Interviewer: What chemical problem does this site on RuvA, the Holliday junction branch migration subunit from Acidaminococcus, pose?

Designer: Its surface mixes nonpolar side chains with charged ones, so a binder must cover greasy patches without stranding charges away from water. All structures here, and all verdicts on whether binding rises, falls or holds, are computed rather than measured.

Interviewer: The target sequence is: MIGFITGRVDHIGTNFCLVDTQGVGYRIFLNTGDLSRIQVDQKVKIYTYLSVREDALQLFGFLSYDAYSLFTQLITVSGIGPKVAQGILSAAKVDAFYLAVKNRDLKFLTKLPGIGKKTAERLLLELKDMTGPEGLEEEGTGEGFDGEFPEDDTTTLGAVSEGLSYLGYTQGEIAQVLKKLKITADSRAEDLLKEALRLLARRS

The starting minibinder, with three helices, is: SREARRFRAYLRFLADYYFYALDAGPSAGEARRAARELEALLREFRRYLRRMPGQDTPAGQAVFRVLESLKRAFEAEAARQ

This is the structural model for those sequences.
């Protein structure tokens, strides 16, 4: 079992990083918040959970032990796997989660994506004896740039831009990926949006 | 709303994960599992669109259809092997 990886950040993707540990590059899936807190060439210690399946080995990473501990408890709950648990940790902070469990706040838990009422009730039952750091309010993310793009007859590109904005990509990110799209007279907005998301997922 | 922002952050993380996984060349088993997981995600997303005011927009529907297409791509990958 790999408990943590210490090394130099070699590459940062949209949902993972590569950590160079003495010439071995570990691919480690991180939530969005953690990815924003590391930089290429930074020395890091990343707590890990090794997901072992018959057809895959995947490392899920955490910058704090508290996040790692919460993740390992989330995945013991029926209906919550590693990918969903990391998605939840991208959507909610560890402190807010522990506070909700401590206060038996079923409404907060059921509003989290991937967590229905039955799952939230199981979480409250299974996690009731946990202690965590003092809860903090969730911080909103500010947008850094708010520039306008020319909107000639680009109804197809407009639809792509709206889809990316719906998912919370910044206007700068949208502008960059739109430049990479190969657009033809037969291009559909759905196909272009799919390609845009594919390009964004591969960013290096 | 905060609930809407959280759901979209969740969707973004999972979409990035599955687009990366498809491009990495999944095995048949990996592809079948991804397709099942995406089916579950799409059911959740459908409920979200029905329930949340202001979220069932043309943009939201476009994102939904792209995720459906991604699920079908994993199904096709599994069938090819």
């Amino acid at each position: 079992m790999i408990g943590f990886i210490t090394g130099r950040v070699d590459h940062i993707g949209t949902n993972f990083c590569l950590v160079d540990t003495q010439g071995v590059g570990y691919r480690i899936f991180l939530n969005t918040g953690d990815l924003s807190r590391i930089q290429v060439d930074q020395k890091v210690k990343i707590y890990t959970y090794l997901s072992v399946r018959e057809d895959a080995l995947q490392l899920f990473g955490f910058l704090s032990y508290d996040a790692y501990s919460l993740f390992t408890q989330l995945i013991t709950v029926s209906g919550i796997g590693p990918k969903v648990a990391q998605g939840i940790l991208s959507a909610a902070k560890v402190d807010a989660f522990y506070l909700a469990v401590k206060n038996r706040d079923l409404k907060f838990l059921t509003k989290l994506p991937g967590i229905g009422k039955k799952t939230a009730e199981r979480l409250l039952l299974e996690l009731k004896d946990m202690t965590g750091p003092e809860g903090l309010e969730e911080e909103g993310t500010g947008e850094g740039f708010d520039g306008e793009f020319p909107e000639d007859d680009t109804t197809t590109l407009g639809a792509v831009s709206e889809g990316l904005s719906y998912l919370g990509y910044t206007q700068g990110e949208i502008a960059q990926v739109l430049k990479k799209l190969k657009i033809t007279a037969d291009s559909r907005a759905e196909d272009l949006l799919k390609e845009a998301l594919r390009l964004l997922a591969r960013r290096s | 709303s905060r609930e809407a922002r959280r759901f979209r952050a969740y969707l973004r993380f999972l979409a990035d994960y599955y687009f990366y996984a498809l491009d990495a060349g999944p095995s048949a088993g990996e592809a079948r599992r991804a397709a099942r997981e995406l089916e579950a995600l799409l059911r959740e997303f459908r409920r979200y669109l029905r329930r949340m005011p202001g979220q069932d927009t043309p943009a939201g529907q476009a994102v939904f259809r792209v995720l459906e297409s991604l699920k079908r791509a994993f199904e096709a990958e599994a069938a090819r092997q």

What does F19E do in the binder's helix 1?

Designer: It is expected to hurt badly. F19 lies against target L197 and the long side chains of K194 and R198, whereas the glutamate variant has no reliable modelled placement. This spot probably needs nonpolar bulk despite its positive surroundings.

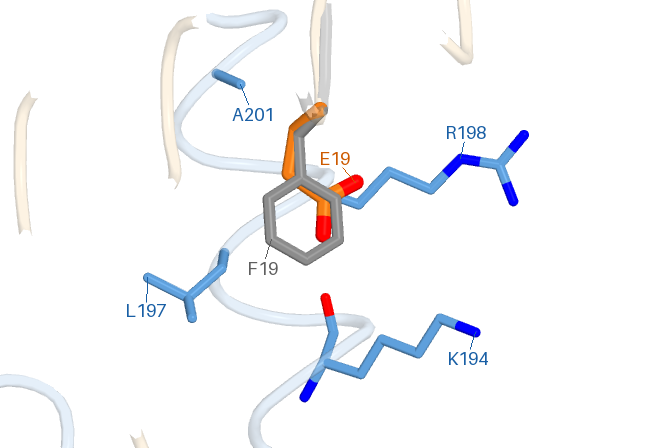
F19E is overlaid on the parent's pose near target K194, L197 and R198, with the old side chain gray, the new orange and target residues blue. Only one of the repeated predictions is pictured each time, with dashes for its possible hydrogen bonds; a bond that most other predictions lack is treated as absent in the text.

Interviewer: And A62L, in helix 3?

Designer: That is expected to help, and the variant becomes the parent. Alanine only grazes target L193, while leucine reaches A159, A189, E190 and L193, apparently filling vacant space. A few contacts made by binder F13, E30 and R33 disappear.

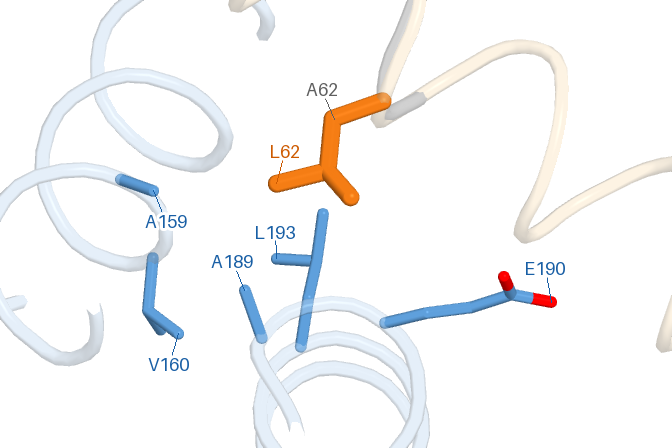
A62L is shown among target A159, V160, A189, E190 and L193.

Interviewer: What about D16E in helix 1?

Designer: It is also expected to help, and is carried forward. Glutamate keeps the hydrogen bond to target Y169, adds packing with Y169, L200 and A201, and forms a salt bridge with R203. Its extra methylene plausibly supplies the reach, though the binder also adopts a different pose.

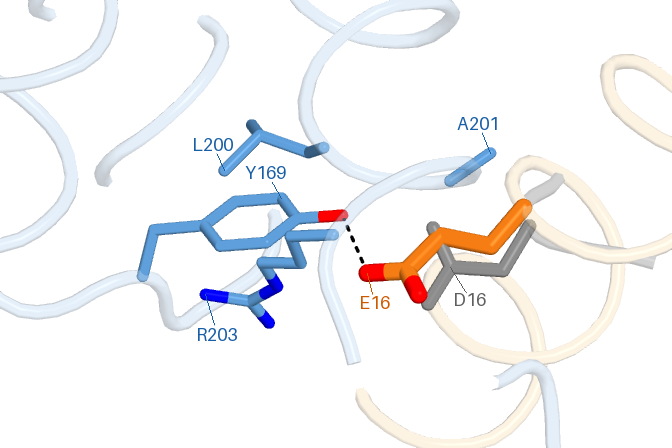
D16E appears beside target Y169, L200, A201 and R203.

Interviewer: How does F19D fare?

Designer: The substitution is expected to hurt severely. Aspartate pairs with target R198 but gives up K194 and L197, and binder E16 loses its bridge to target R203 as the pose shifts. With either acid at position 19, complementary charge seems a poor replacement for the ring.

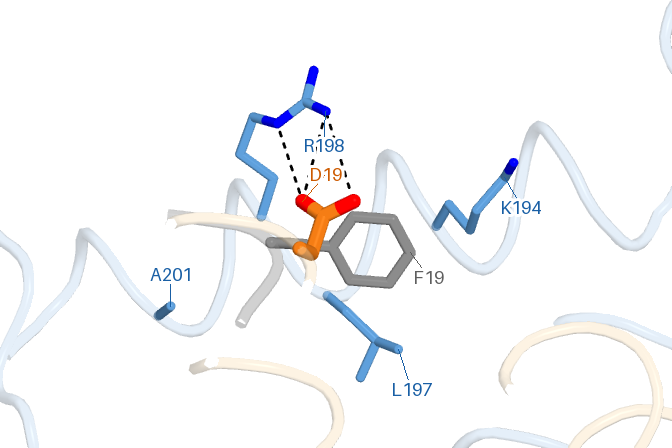
F19D is shown with target K194, L197, R198 and A201.

Interviewer: What happens with Y18D+R65D, in helices 1 and 3?

Designer: Together they are expected to hurt greatly. In the parent, Y18 touches target M1 and hydrogen-bonds to its backbone, while R65 forms a salt bridge with target E190. The variant cannot be placed with confidence. Repulsion between D65 and E190 is plausible, but this trial cannot apportion blame.

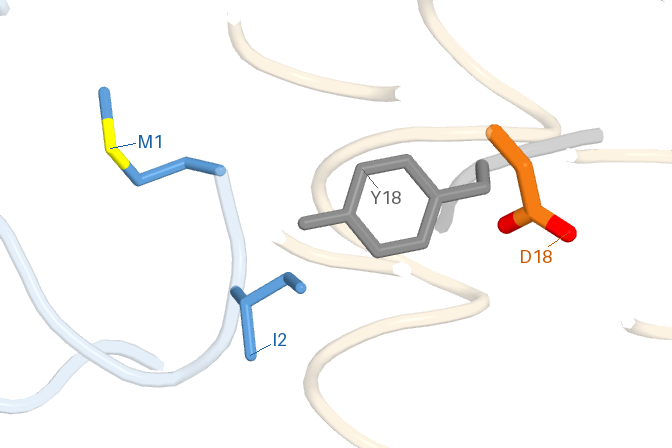
Y18D is overlaid on the parent's pose near target M1 and I2.

Interviewer: And E37Y in helix 2?

Designer: Predicted binding holds steady, so the parent stays. E37 rests against target M1 and I2, while tyrosine finds no lasting partner, suggesting those contacts contribute little.

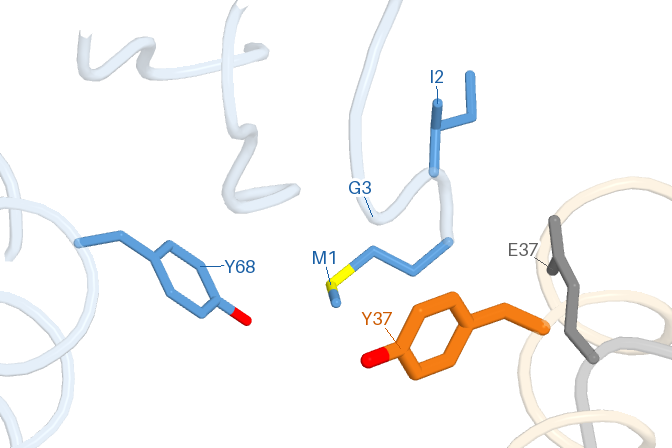
E37Y appears with target M1, I2, G3 and Y68.

Interviewer: What about R2K, at the start of helix 1?

Designer: No real change is expected. Both side chains are positive, and neither engages the target consistently. The pose shifts and binder E37 leaves target I2, at no apparent cost.

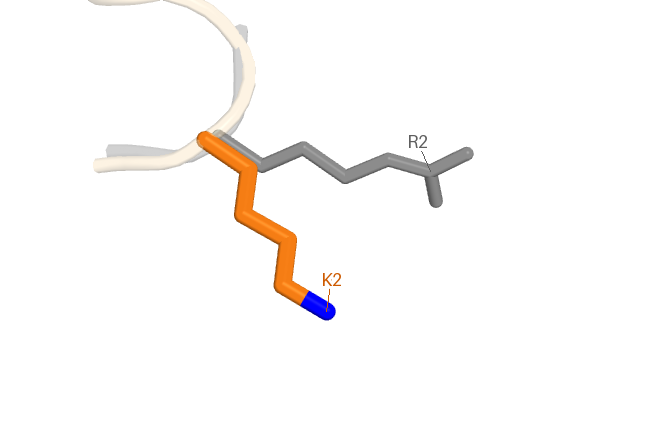
R2K is shown with no target residue close enough to draw.

Interviewer: And R6L, a turn further along?

Designer: It is expected to be neutral. Although R6 touches target A91 and F108 in the starting design, it has no steady partner in the current parent, and leucine gains none.

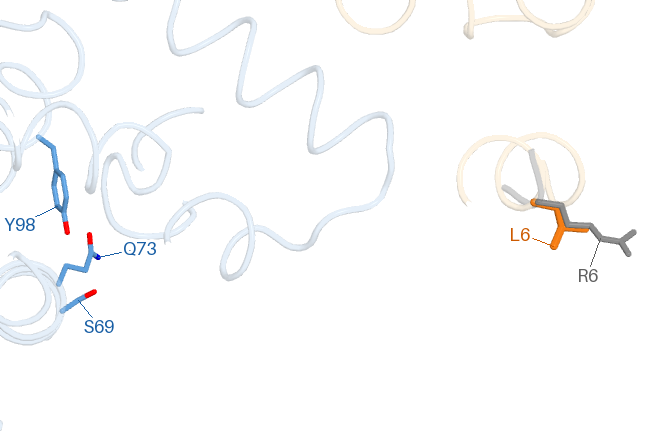
R6L is shown with target S69, Q73 and Y98.

Interviewer: How does L14S+A73D do, in helices 1 and 3?

Designer: The pair is expected to help, and both join the parent. Serine gives up leucine's contact with target I2, while aspartate bridges to target K194 from a previously unengaged position. Binder D23 also gains packing against target R198. The new salt bridge is an appealing explanation, but neither substitution is assessed alone.

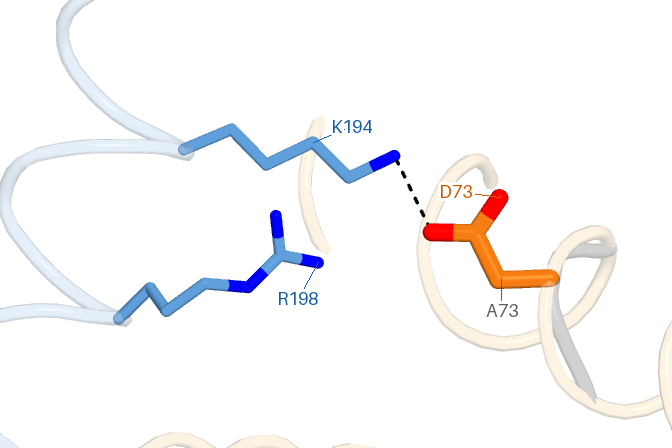
A73D appears beside target K194 and R198.

Interviewer: What does R12E+L62N do in those same helices?

Designer: It is expected to hurt a great deal. Binder R12 lies along target L167 and Y169 and hydrogen-bonds to the G168 backbone, but glutamate retains only the Y169 contact. Asparagine trades L62's snug fit for a light brush against target A159 and L193. Either loss, or both, could be responsible.

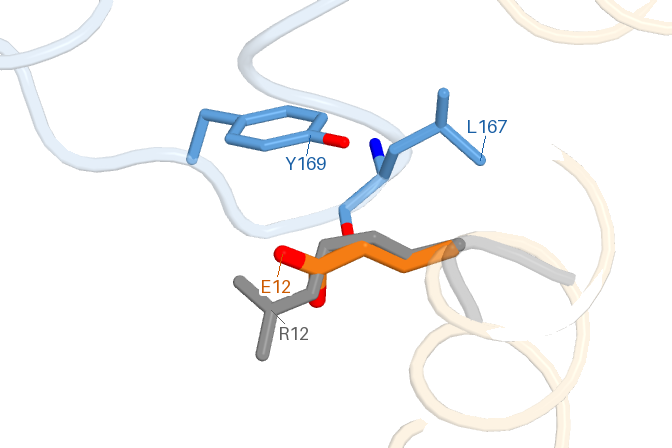
R12E is shown with target L167 and Y169.

Interviewer: And F13E+Q55E, in helix 1 and the loop before helix 3?

Designer: Expected binding stays level. Binder position 13 has no persistent contact before or after. Position 55 hydrogen-bonds to target Y166 through its own backbone, which glutamate preserves. Binder F45 loses contact with Y166 without an evident penalty.

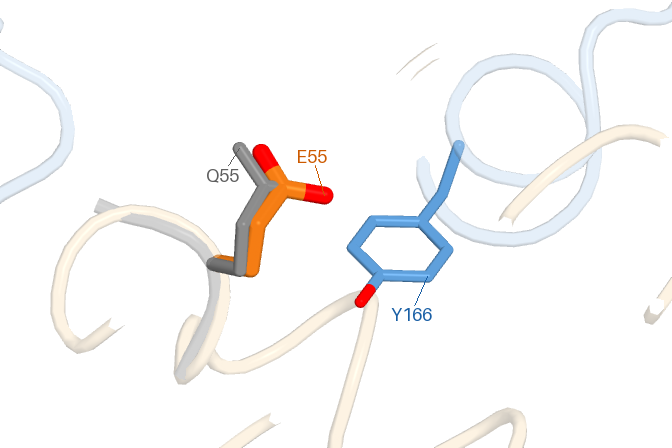
Q55E, from the paired substitution, appears beside target Y166.

Interviewer: What about G54E in that loop?

Designer: It is expected neither to help nor to hurt. Neither residue holds a target contact, and the loop seems to tolerate losing glycine's flexibility.

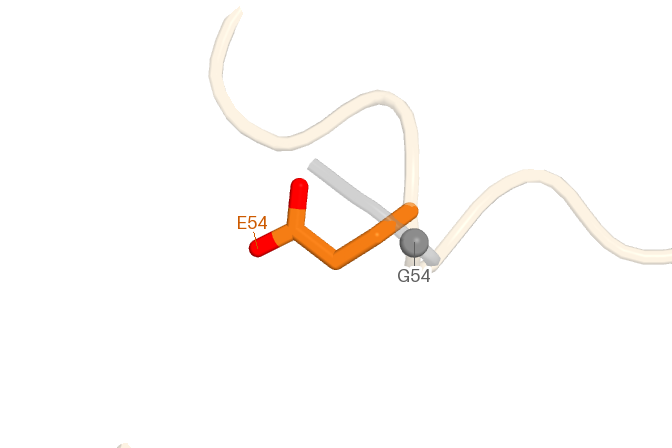
G54E is shown with no target residue near enough to include.

Interviewer: How about A9R+F13R in helix 1?

Designer: The prediction is essentially unchanged. Neither position has a steady target partner in parent or variant, so the added charges probably remain in water.

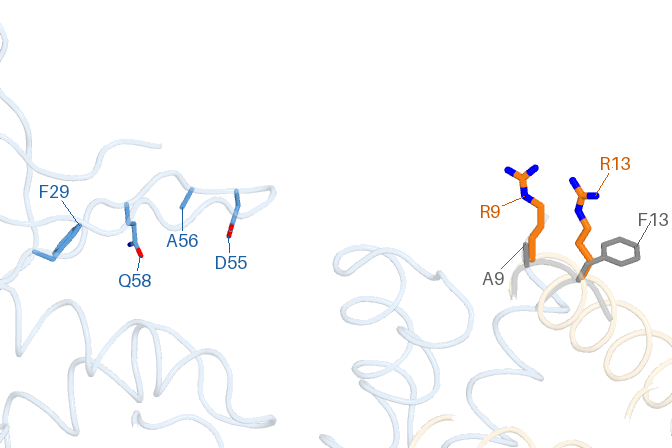
A9R+F13R is shown with target F29, D55, A56 and Q58.

Interviewer: And F13L+R65K?

Designer: Little difference is expected. Leucine only skims target L125, while lysine replaces arginine's salt bridge to target E190 with a packing contact. That particular bridge therefore looks dispensable, at least while position 65 stays positive.

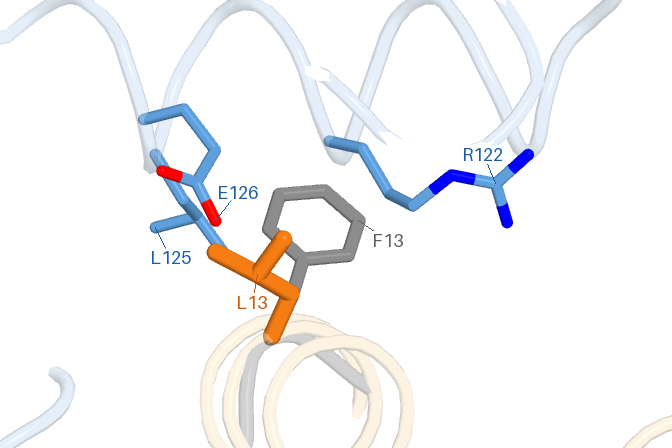
F13L appears near target R122, L125 and E126.

Interviewer: What does Q55E do alone?

Designer: It is expected to leave binding about where it is. The backbone hydrogen bond to target Y166 survives again, consistent with a contact that depends little on the side chain.

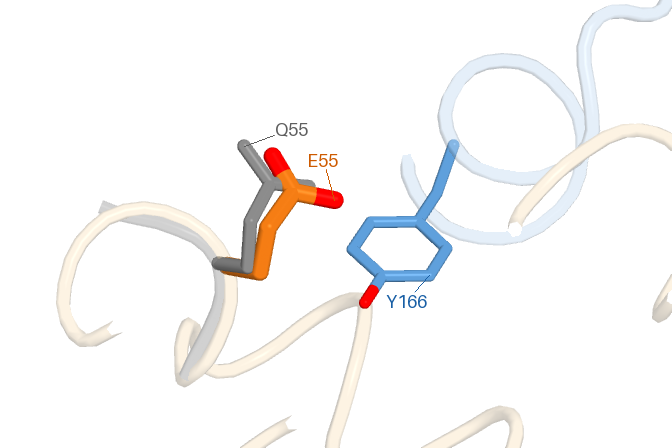
Q55E alone is shown with target Y166.

Interviewer: And V66N in helix 3?

Designer: That is expected to hurt. Valine nestles against target E190, L193 and K194. Asparagine still touches L193 and K194 and adds a hydrogen bond to the E190 backbone, but binder S69 loses its packing against K194. The new bond probably fails to repay the cost of taking an amide out of water.

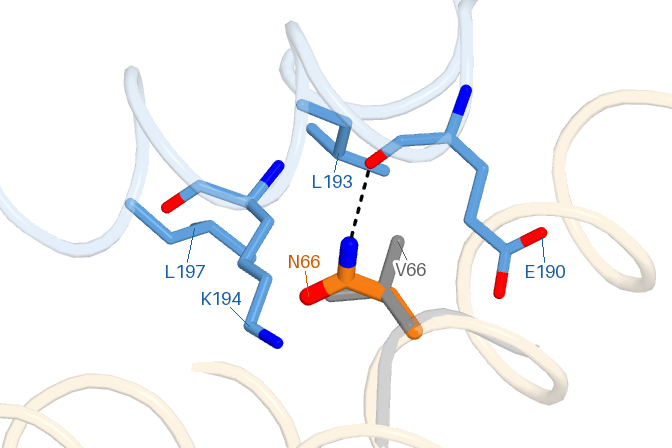
V66N is shown among target E190, L193, K194 and L197.

Interviewer: Which design ranks best overall?

Designer: The one carrying L14S+D16E+L62's parent substitution A62L, together with A73D. It is predicted to bind far better than the start, with a confidently modelled interface.

Its sequence is: SREARRFRAYLRFSAEYYFYALDAGPSAGEARRAARELEALLREFRRYLRRMPGQDTPAGQLVFRVLESLKRDFEAEAARQ

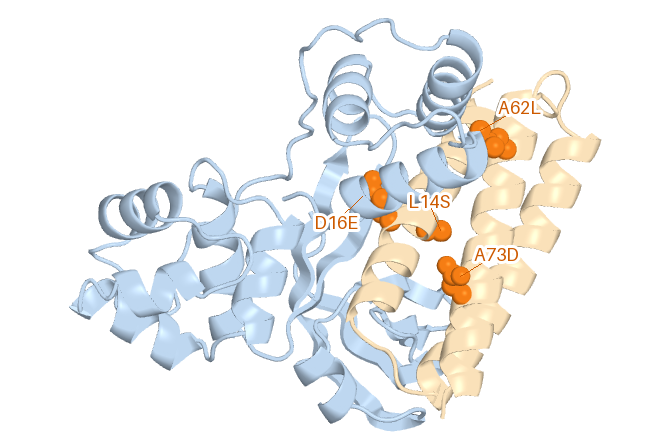
The whole complex shows the target in pale blue and the binder in pale orange, with the L14S, D16E, A62L and A73D side chains as orange spheres.

Interviewer: So what does this target want from a binder?

Designer: The predictions favor a nonpolar center: binder F19 against target L197 and its flanking side chains, leucine at 62 reaching target A159 and L193, and valine at 66 beside L193. Binder L11 and V63 cover target L167, while binder R8, F45 and A59 surround target Y166, though none of these five is varied.

Around that center, they favor polar side chains that reach a partner, notably glutamate at 16 for target Y169 and R203. The best design also places R12 at the target's G168 backbone, D23 at target R198 and R202, and D73 at target K194, although their individual contributions are unresolved. Binder positions 2, 6, 9, 13, 37, 54 and 55 tolerate the substitutions tried but offer no predicted gain.

The predictions argue against acids at 19, asparagine at 66, and the combinations Y18D+R65D and R12E+L62N. At this site, a new salt bridge or hydrogen bond seems a poor trade for a well-seated nonpolar side chain.